Researcher: The target is a NUDIX domain-containing protein from Streptomyces, and the binder is an 83-residue minibinder.

Target sequence: MVNRLIGAAWHRLRGPLQWRLMWLAHATFMVGVTGVVRDDEGRVLLLHHRLWRKDTPWGLPTGYARRGEPFEQTVVREVREETGLDVAPGPLVRLTSGYHLRAEAAYEARLTGGTLRLDPREILDAGWYAPDDLPEGLIASHRELILGVGAESGASGAR

Starting binder: SRRRRDDALYDFAISEFERLRDALERALREAGDGDADDLELQIAIVDRTLEILREGKENGKSIEAAIEKLMSLFFRLDDAYRN

The predicted pose of the binder on its target:
């Protein structure tokens, strides 16, 4: 009894030190979060970026997670910041690793409201696209998220 | 003094990106047709960067707030170019 209480007390007192040692021993990553935002018709929200390459200007809403922000809330914030639209976050559909300084997460999200407002200094257009009619200028990794997410979501094979 | 530190950091960053812009403009003047589009895009990116820095300084935003906006801009660019 006493030894277990002493062990528990020591563990709580040592928590901040263990936390600091863990921070020193672990790599830290910035987490990029991308939203596959769908409307009620299953169309996907794409943004036309002014500052991207001319041959691939289309992409999904994306940005870095903030300190203390759940990744689901990163999707909601990014979509609101870039487009003025409101979304409900859905499940994580891909986590990509193997980079030195970042990890990348993709989430489903569903349109719930808002009014489209774009900053033309960065976003020239936004539109809703059927997954079988995506624009040719969509970056390849986002095309894979859209098409793979749709197929895997329908499978319900998460065993 | 945080404000003075921030003003100094803003001025340093603005000066460095202005130098980069000048170098890109020189390269653009010397470029063949095939390279001009990429150089013009890089200049547009630097101009947006300068806009963020100048607005942040004018509006009294902390340098950390400006860096966060720049990191968001550059992340989205890196994602596009990587993929």
């Amino acid at each position: 009894m006493v030894n277990r209480l002493i062990g528990a007390a020591w563990h709580r007192l040592r928590g901040p030190l263990q936390w600091r040692l863990m921070w020193l021993a672990h790599a830290t990553f910035m987490v990029g979060v991308t939203g596959v935002v769908r409307d009620d018709e299953g169309r996907v929200l794409l943004l036309h970026h002014r500052l991207w390459r001319k041959d691939t200007p289309w992409g999904l809403p994306t940005g870095y997670a903030r300190r203390g922000e759940p990744f689901e809330q990163t999707v909601v914030r990014e979509v609101r910041e870039e487009t003025g639209l409101d979304v409900a976050p859905g499940p994580l559909v891909r986590l990509t690793s193997g980079y030195h300084l970042r990890a990348e997460a993709a989430y489903e999200a569903r349109l719930t409201g808002g009014t489209l407002r774009l900053d033309p200094r960065e976003i020239l257009d936004a539109g809703w696209y059927a997954p079988d009619d995506l624009p040719e200028g969509l970056i390849a990794s986002h095309r894979e998220l859209i098409l793979g997410v749709g197929a895997e979501s329908g499978a319900s094979g998460a065993r | 003094s945080r404000r003075r530190r921030d003003d100094a950091l803003y001025d340093f960053a603005i000066s460095e990106f202005e130098r980069l812009r000048d170098a890109l403009e020189r390269a653009l003047r010397e470029a063949g047709d095939g390279d001009a589009d990429d150089l013009e895009l890089q200049i547009a990116i630097v101009d947006r960067t300068l806009e963020i820095l100048r607005e942040g300084k004018e509006n009294g935003k902390s340098i950390e707030a400006a860096i966060e906006k720049l990191m968001s801009l550059f992340f989205r660019l890196d994602d596009a170019y990587r993929n």

How does this design sit on the target?

Modeller: Every structure and every effect on binding here is a computed prediction, with no experiment behind it. The binder docks through its second and third helices. On the second, L41, I45 and R48 rest against target L51, in a loop that continues through W52 and R53. On the third, F75 lies across target G32, T62, G63, Y64 and R102. Salt bridges link binder E68 to target R66, binder R76 to target E82, and binder D78 and D79 to target R102.

Researcher: After R48K/F75M, how well does the binder bind?

Modeller: Probably far less well than before. The mutant has no reliable modelled pose, so only the old contacts can guide us. R48 pairs with target E122 and leans on target L51 and R121, while F75 covers the target's strands. Lysine keeps the charge without arginine's flat guanidinium group, and methionine trades a rigid ring for a flexible chain. Either could be responsible. The starting design remains the parent sequence, the best so far and the base for the next mutant.

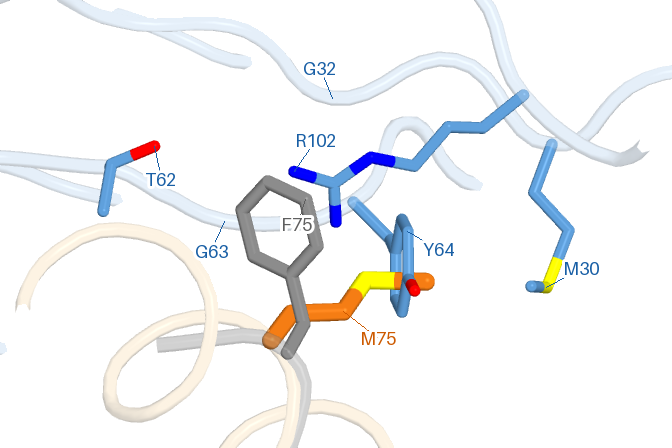
F75M with the mutant laid onto the earlier pose, showing the old side chain in gray, the new one in orange and target residues including T62, Y64 and R102 in blue. Here and below, any dashes link polar atoms that lie close in one sampled model; the discussion ignores those that don't recur across predictions.

Researcher: True or false: A80I would outperform the parent sequence.

Modeller: False, the two are predicted to tie. A80 sits against target W52, whereas I80 makes a backbone hydrogen bond to target R102 in a shifted pose. Binder R76 gains packing on target W52 but loses its hydrogen bond to the backbone of target T62. Binder D79 and Y81 also let go of target H142 and R53, respectively. The bulkier residue seems to rearrange the interface for no net benefit, and it is not kept.

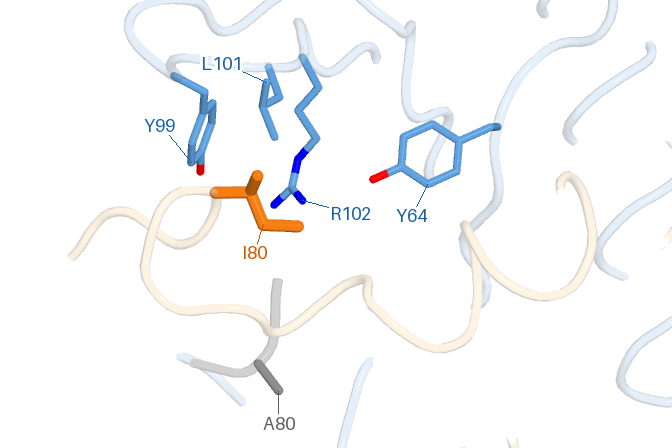
A80I with the old binder laid onto the new pose, near target Y64, Y99, L101 and R102.

Researcher: Does S72N/L73F bind more tightly or more loosely than the parent sequence?

Modeller: More tightly, by prediction. In the third helix, S72 has no lasting contact, but the longer asparagine hydrogen-bonds to target E78 and the backbone of target Y64. L73 only grazes target L51 and E122, and phenylalanine settles against both. Binder I45 loses its packing on target L51, and R76 its backbone bond to target W52. Both new side chains plausibly help by spanning a gap, though their shares can't be separated. This becomes the parent sequence.

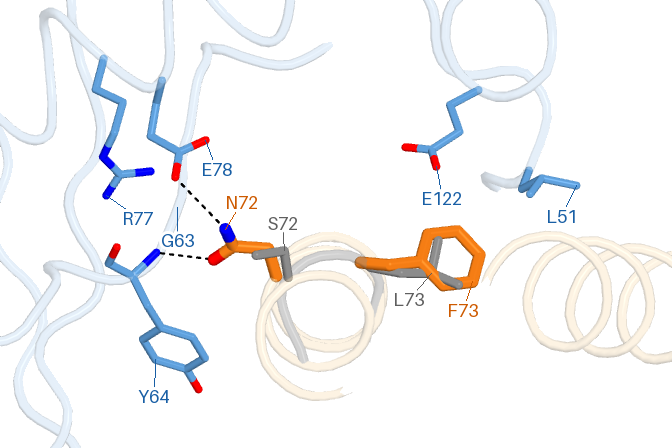
S72N/L73F beside target L51, Y64, E78 and E122.

Researcher: Should I expect N72D to leave binding intact, or change it?

Modeller: Expect a change for the worse. Both hydrogen bonds from N72 disappear, and the aspartate puts a negative charge close to target E78 and E81. Binder K69 also ends up near the like-charged target R121. Aspartate has nearly asparagine's shape but lacks the amide's hydrogen donor, so I infer that this site wants a neutral donor. N72 stays.

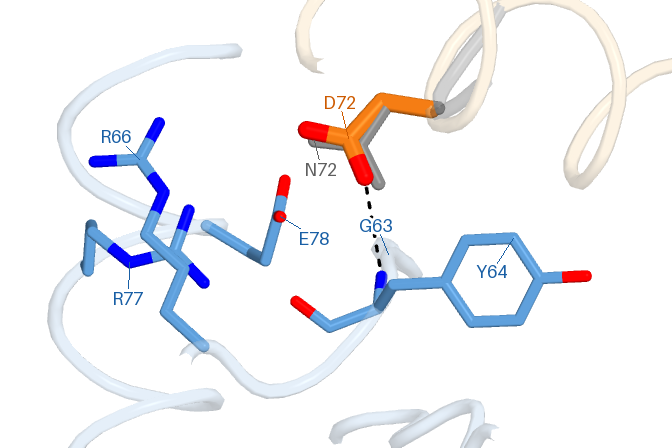
N72D near target Y64, R77 and E78.

Researcher: Is L77F/D78E going to bind worse?

Modeller: Yes, it is predicted to. Binder residue 77 moves from target L51 to W52 when it becomes phenylalanine, and the glutamate at binder position 78 keeps the salt bridge to target R102. The larger ring or the longer acid may fit less comfortably, but the contacts don't show which. Neither is carried forward.

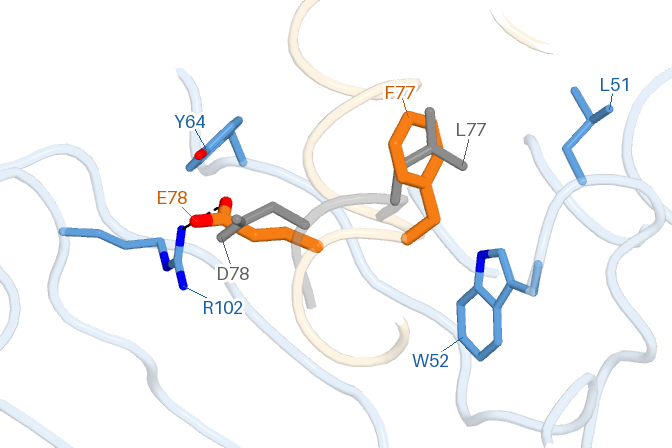
L77F/D78E with target L51, W52, Y64 and R102.

Researcher: How well does it bind after L77I?

Modeller: Probably about as well as before. Leucine packs against target L51, while isoleucine, branched nearer the backbone, only brushes L51 and W52. Binder L41 picks up packing on target W52, which may compensate. Close contact between position 77 and target L51 therefore looks dispensable, and losing it may not explain the previous mutant. The parent sequence keeps L77.

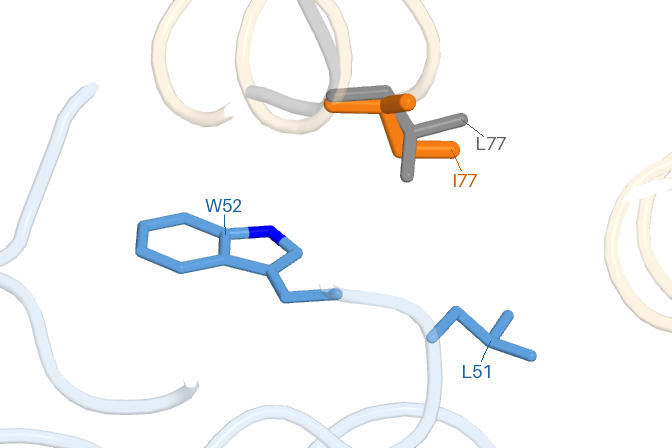
L77I next to target L51 and W52.

Researcher: True or false: I45H/F75H would outperform the parent sequence.

Modeller: False, it is predicted to underperform. I45 by now hardly reaches target L51, and histidine there adds a hydrogen bond to that residue's backbone. H75 hydrogen-bonds to target T62 and still rests on T62, G63 and Y64, but gives up the phenylalanine's contacts with target G32 and R102. Binder K69 again approaches target R121. A smaller, more polar ring may cover this surface too poorly, although H45 could share the blame. Both mutations are dropped.

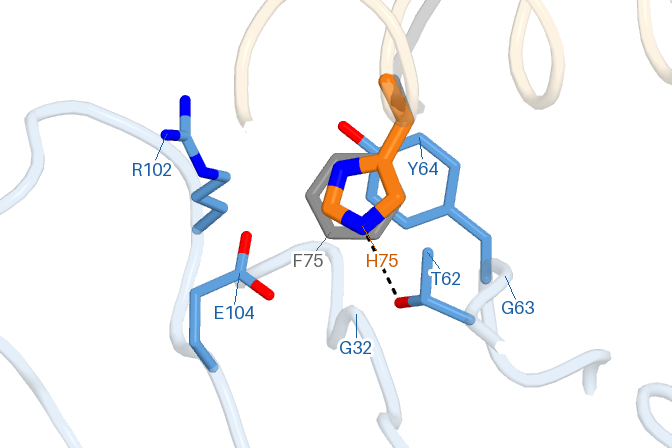
F75H among target G32, T62, G63, Y64, R102 and E104.

Researcher: Does F73Y/N83T bind more tightly or more loosely?

Modeller: Much more loosely, according to the prediction, which finds no convincing pose. In the parent sequence, F73 packs on target L51 and E122, and N83, at the binder's tip, rests on target I139 and S141 and hydrogen-bonds to the side chain and backbone of S141. Tyrosine's hydroxyl might be awkward to accommodate, or the shorter threonine might miss those bonds. Without a pose these are guesses, and the parent sequence stands.

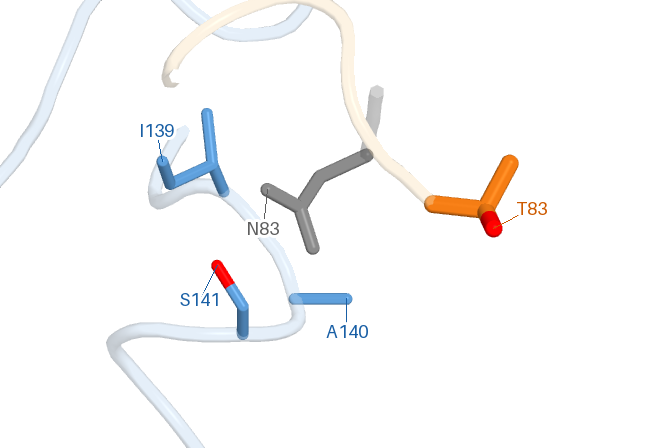
N83T by target I139, A140 and S141.

Researcher: Should I expect L41V to leave binding intact?

Modeller: No, expect it to weaken. From the second helix, L41 packs against target L51 and R53. Valine is a carbon shorter and just skims L51. Binder Y81 gains contact with target W52, apparently without making up the difference. This suggests that the position needs leucine's reach as well as its hydrophobicity, and L41 is retained.

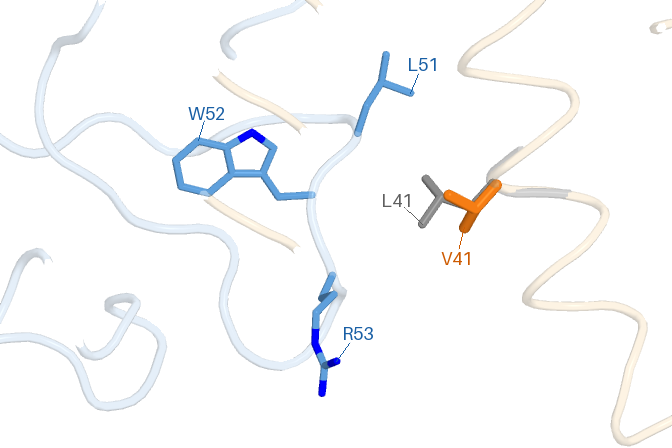
L41V facing target L51, W52 and R53.

Researcher: Is Y81E/N83Y going to bind worse?

Modeller: Yes, the prediction is worse. Y81 lies against target R53, but glutamate finds no stable partner, despite having the opposite charge to that arginine. Y83 loses asparagine's hydrogen bonds to target S141 and sits only loosely by target I139, A140 and S141. Binder R76 regains its backbone bond to target W52. Both mutated positions lose contacts, so either could account for the decline, and neither change is kept.

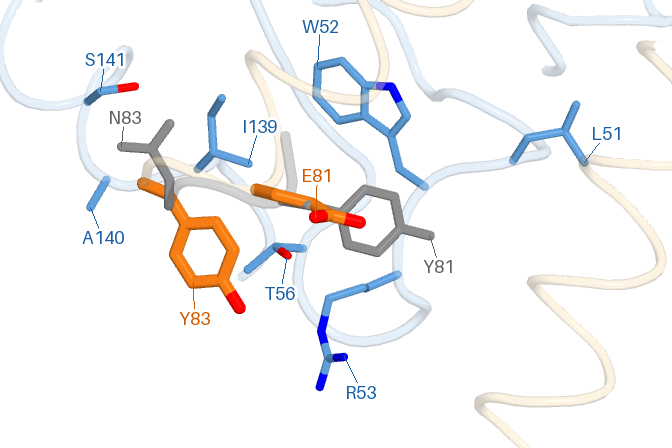
Y81E/N83Y with target W52, R53, I139 and S141.

Researcher: After D79I, how well does it bind?

Modeller: Probably better than before. D79 hydrogen-bonds to target H142, but also holds a negative charge near target E104. Isoleucine gives up that bond, removes the repulsion and packs on target T62. Around it, binder F75 trades target T62 for E104, Y81 gains packing on target W52, and R76 makes its backbone bond to W52. The likely lesson is that a hydrogen bond need not pay for placing one acid beside another. D79I joins the parent sequence.

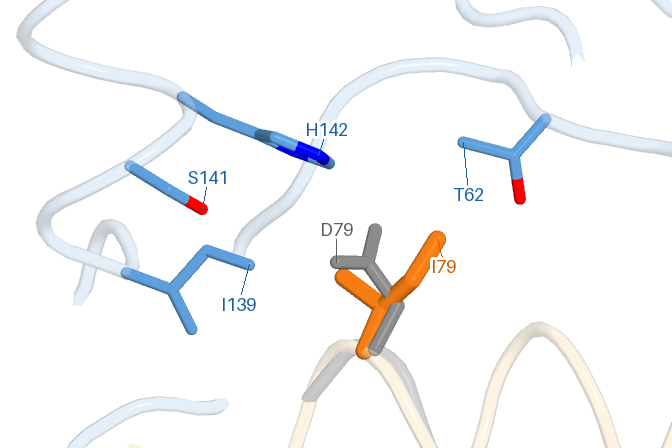
D79I near target T62, I139, S141 and H142.

Researcher: True or false: E68F/F75Y would outperform the parent sequence.

Modeller: True, it is predicted to. F68 replaces a salt bridge to target R66 with packing on target Y64 and R66. Y75 keeps the phenylalanine's contacts, recovers target T62 and hydrogen-bonds to target E104. Binder A80 and Y81 gain backbone bonds to target R53, while R48 loses packing on target L51 and R82 loses a hydrogen bond to target Y99. Aromatic rings suit the flat faces of tyrosine and arginine, and a hydroxyl suits a nearby acid, so either mutation may contribute. Both go into the parent sequence.

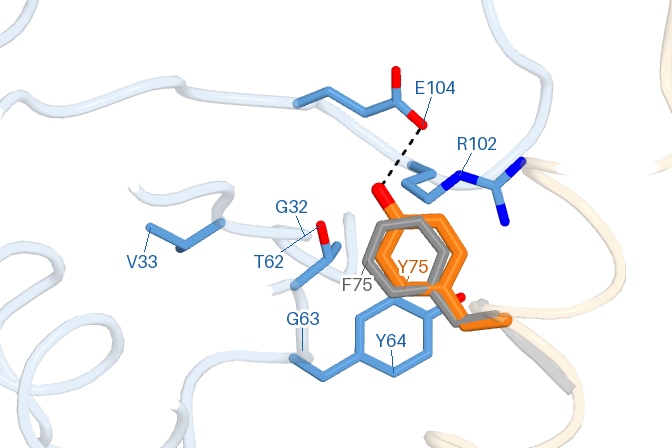
F75Y among target G32, T62, Y64, R102 and E104.

Researcher: Does R4E bind more tightly or more loosely?

Modeller: Neither, its predicted binding is about the same. Position 4 is in the binder's first helix, and neither arginine nor glutamate has a persistent contact with the target. That presumably explains why reversing the charge matters so little. R4 stays.

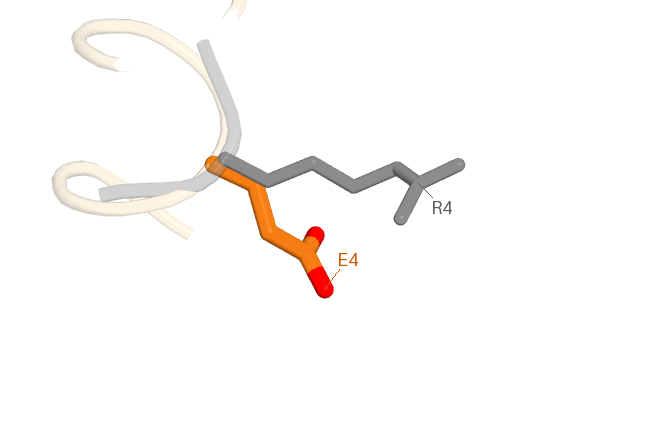
R4E, with no target residue close enough to be drawn.

Researcher: Should I expect N59A to leave binding intact, or change it?

Modeller: Expect it to stay intact. Although position 59 is on the second helix, it does not engage the target as either asparagine or alanine, so there seems to be no interaction to lose. The parent sequence is unchanged.

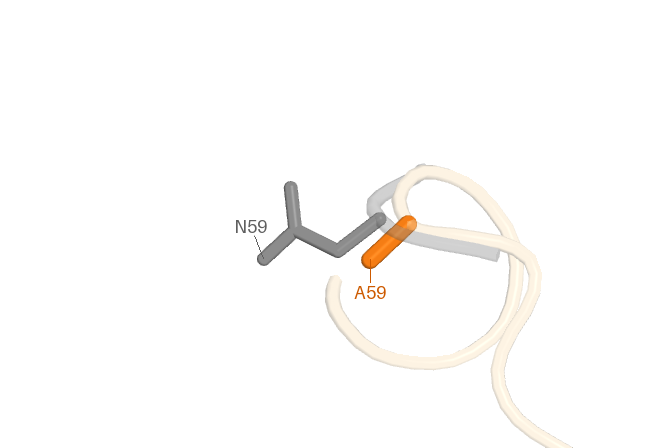
N59A, with no target residue near enough to show.

Researcher: Is M71A going to bind worse?

Modeller: No, about equally in the prediction. M71 packs on target Y64, and even alanine keeps that contact. Binder F68 also reaches target A65, and R82 recovers its hydrogen bond to target Y99. Methionine's length appears unnecessary here, but removing it brings no clear gain, so M71 remains.

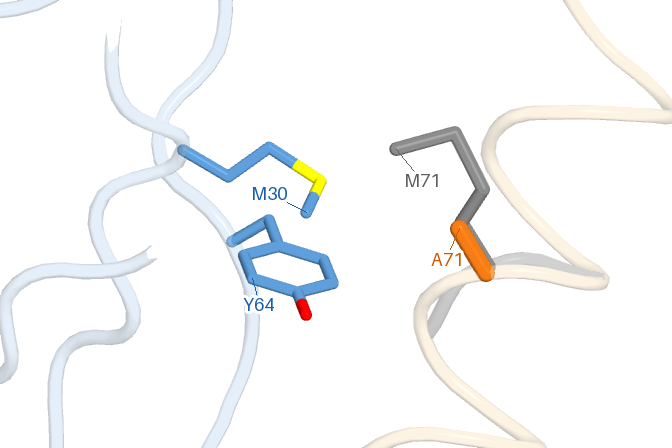
M71A beside target M30 and Y64.

Researcher: Which design comes out best overall?

Modeller: The one carrying E68F/S72N/L73F/F75Y/D79I. It has a confidently modelled interface and is predicted to bind far better than the start.

Final binder: SRRRRDDALYDFAISEFERLRDALERALREAGDGDADDLELQIAIVDRTLEILREGKENGKSIEAAIFKLMNFFYRLDIAYRN

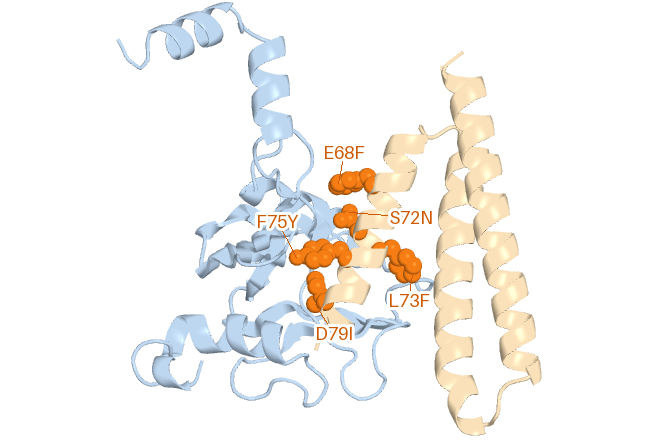
The whole final complex, with the target in pale blue, the binder in pale orange and the side chains that differ from the start as orange spheres.

Researcher: So what does this target want from a binder?

Modeller: The predictions favor a third helix that combines broad packing with well-placed hydrogen donors. That means a large aromatic at binder position 75, with tyrosine reaching target E104, and phenylalanines at 68, against target Y64 and R66, and at 73, against target L51 and E122. Those choices come from paired mutations, so their individual worth is uncertain. Single mutations support a neutral amide at binder position 72, a hydrophobic side chain at 79 and leucine's length at 41.

The best model also keeps binder R48 and R76 paired with target acids, E55 and D78 paired with target arginines, and Y81 against target W52 and R53. Binder positions 4, 59, 71, 77 and 80 tolerate the single substitutions tried. The predictions argue against acids at binder positions 72 and 79, where the target is already negative, and against shortening L41. They also suggest caution over a smaller side chain at 75 or replacing N83, though those changes only appear alongside others.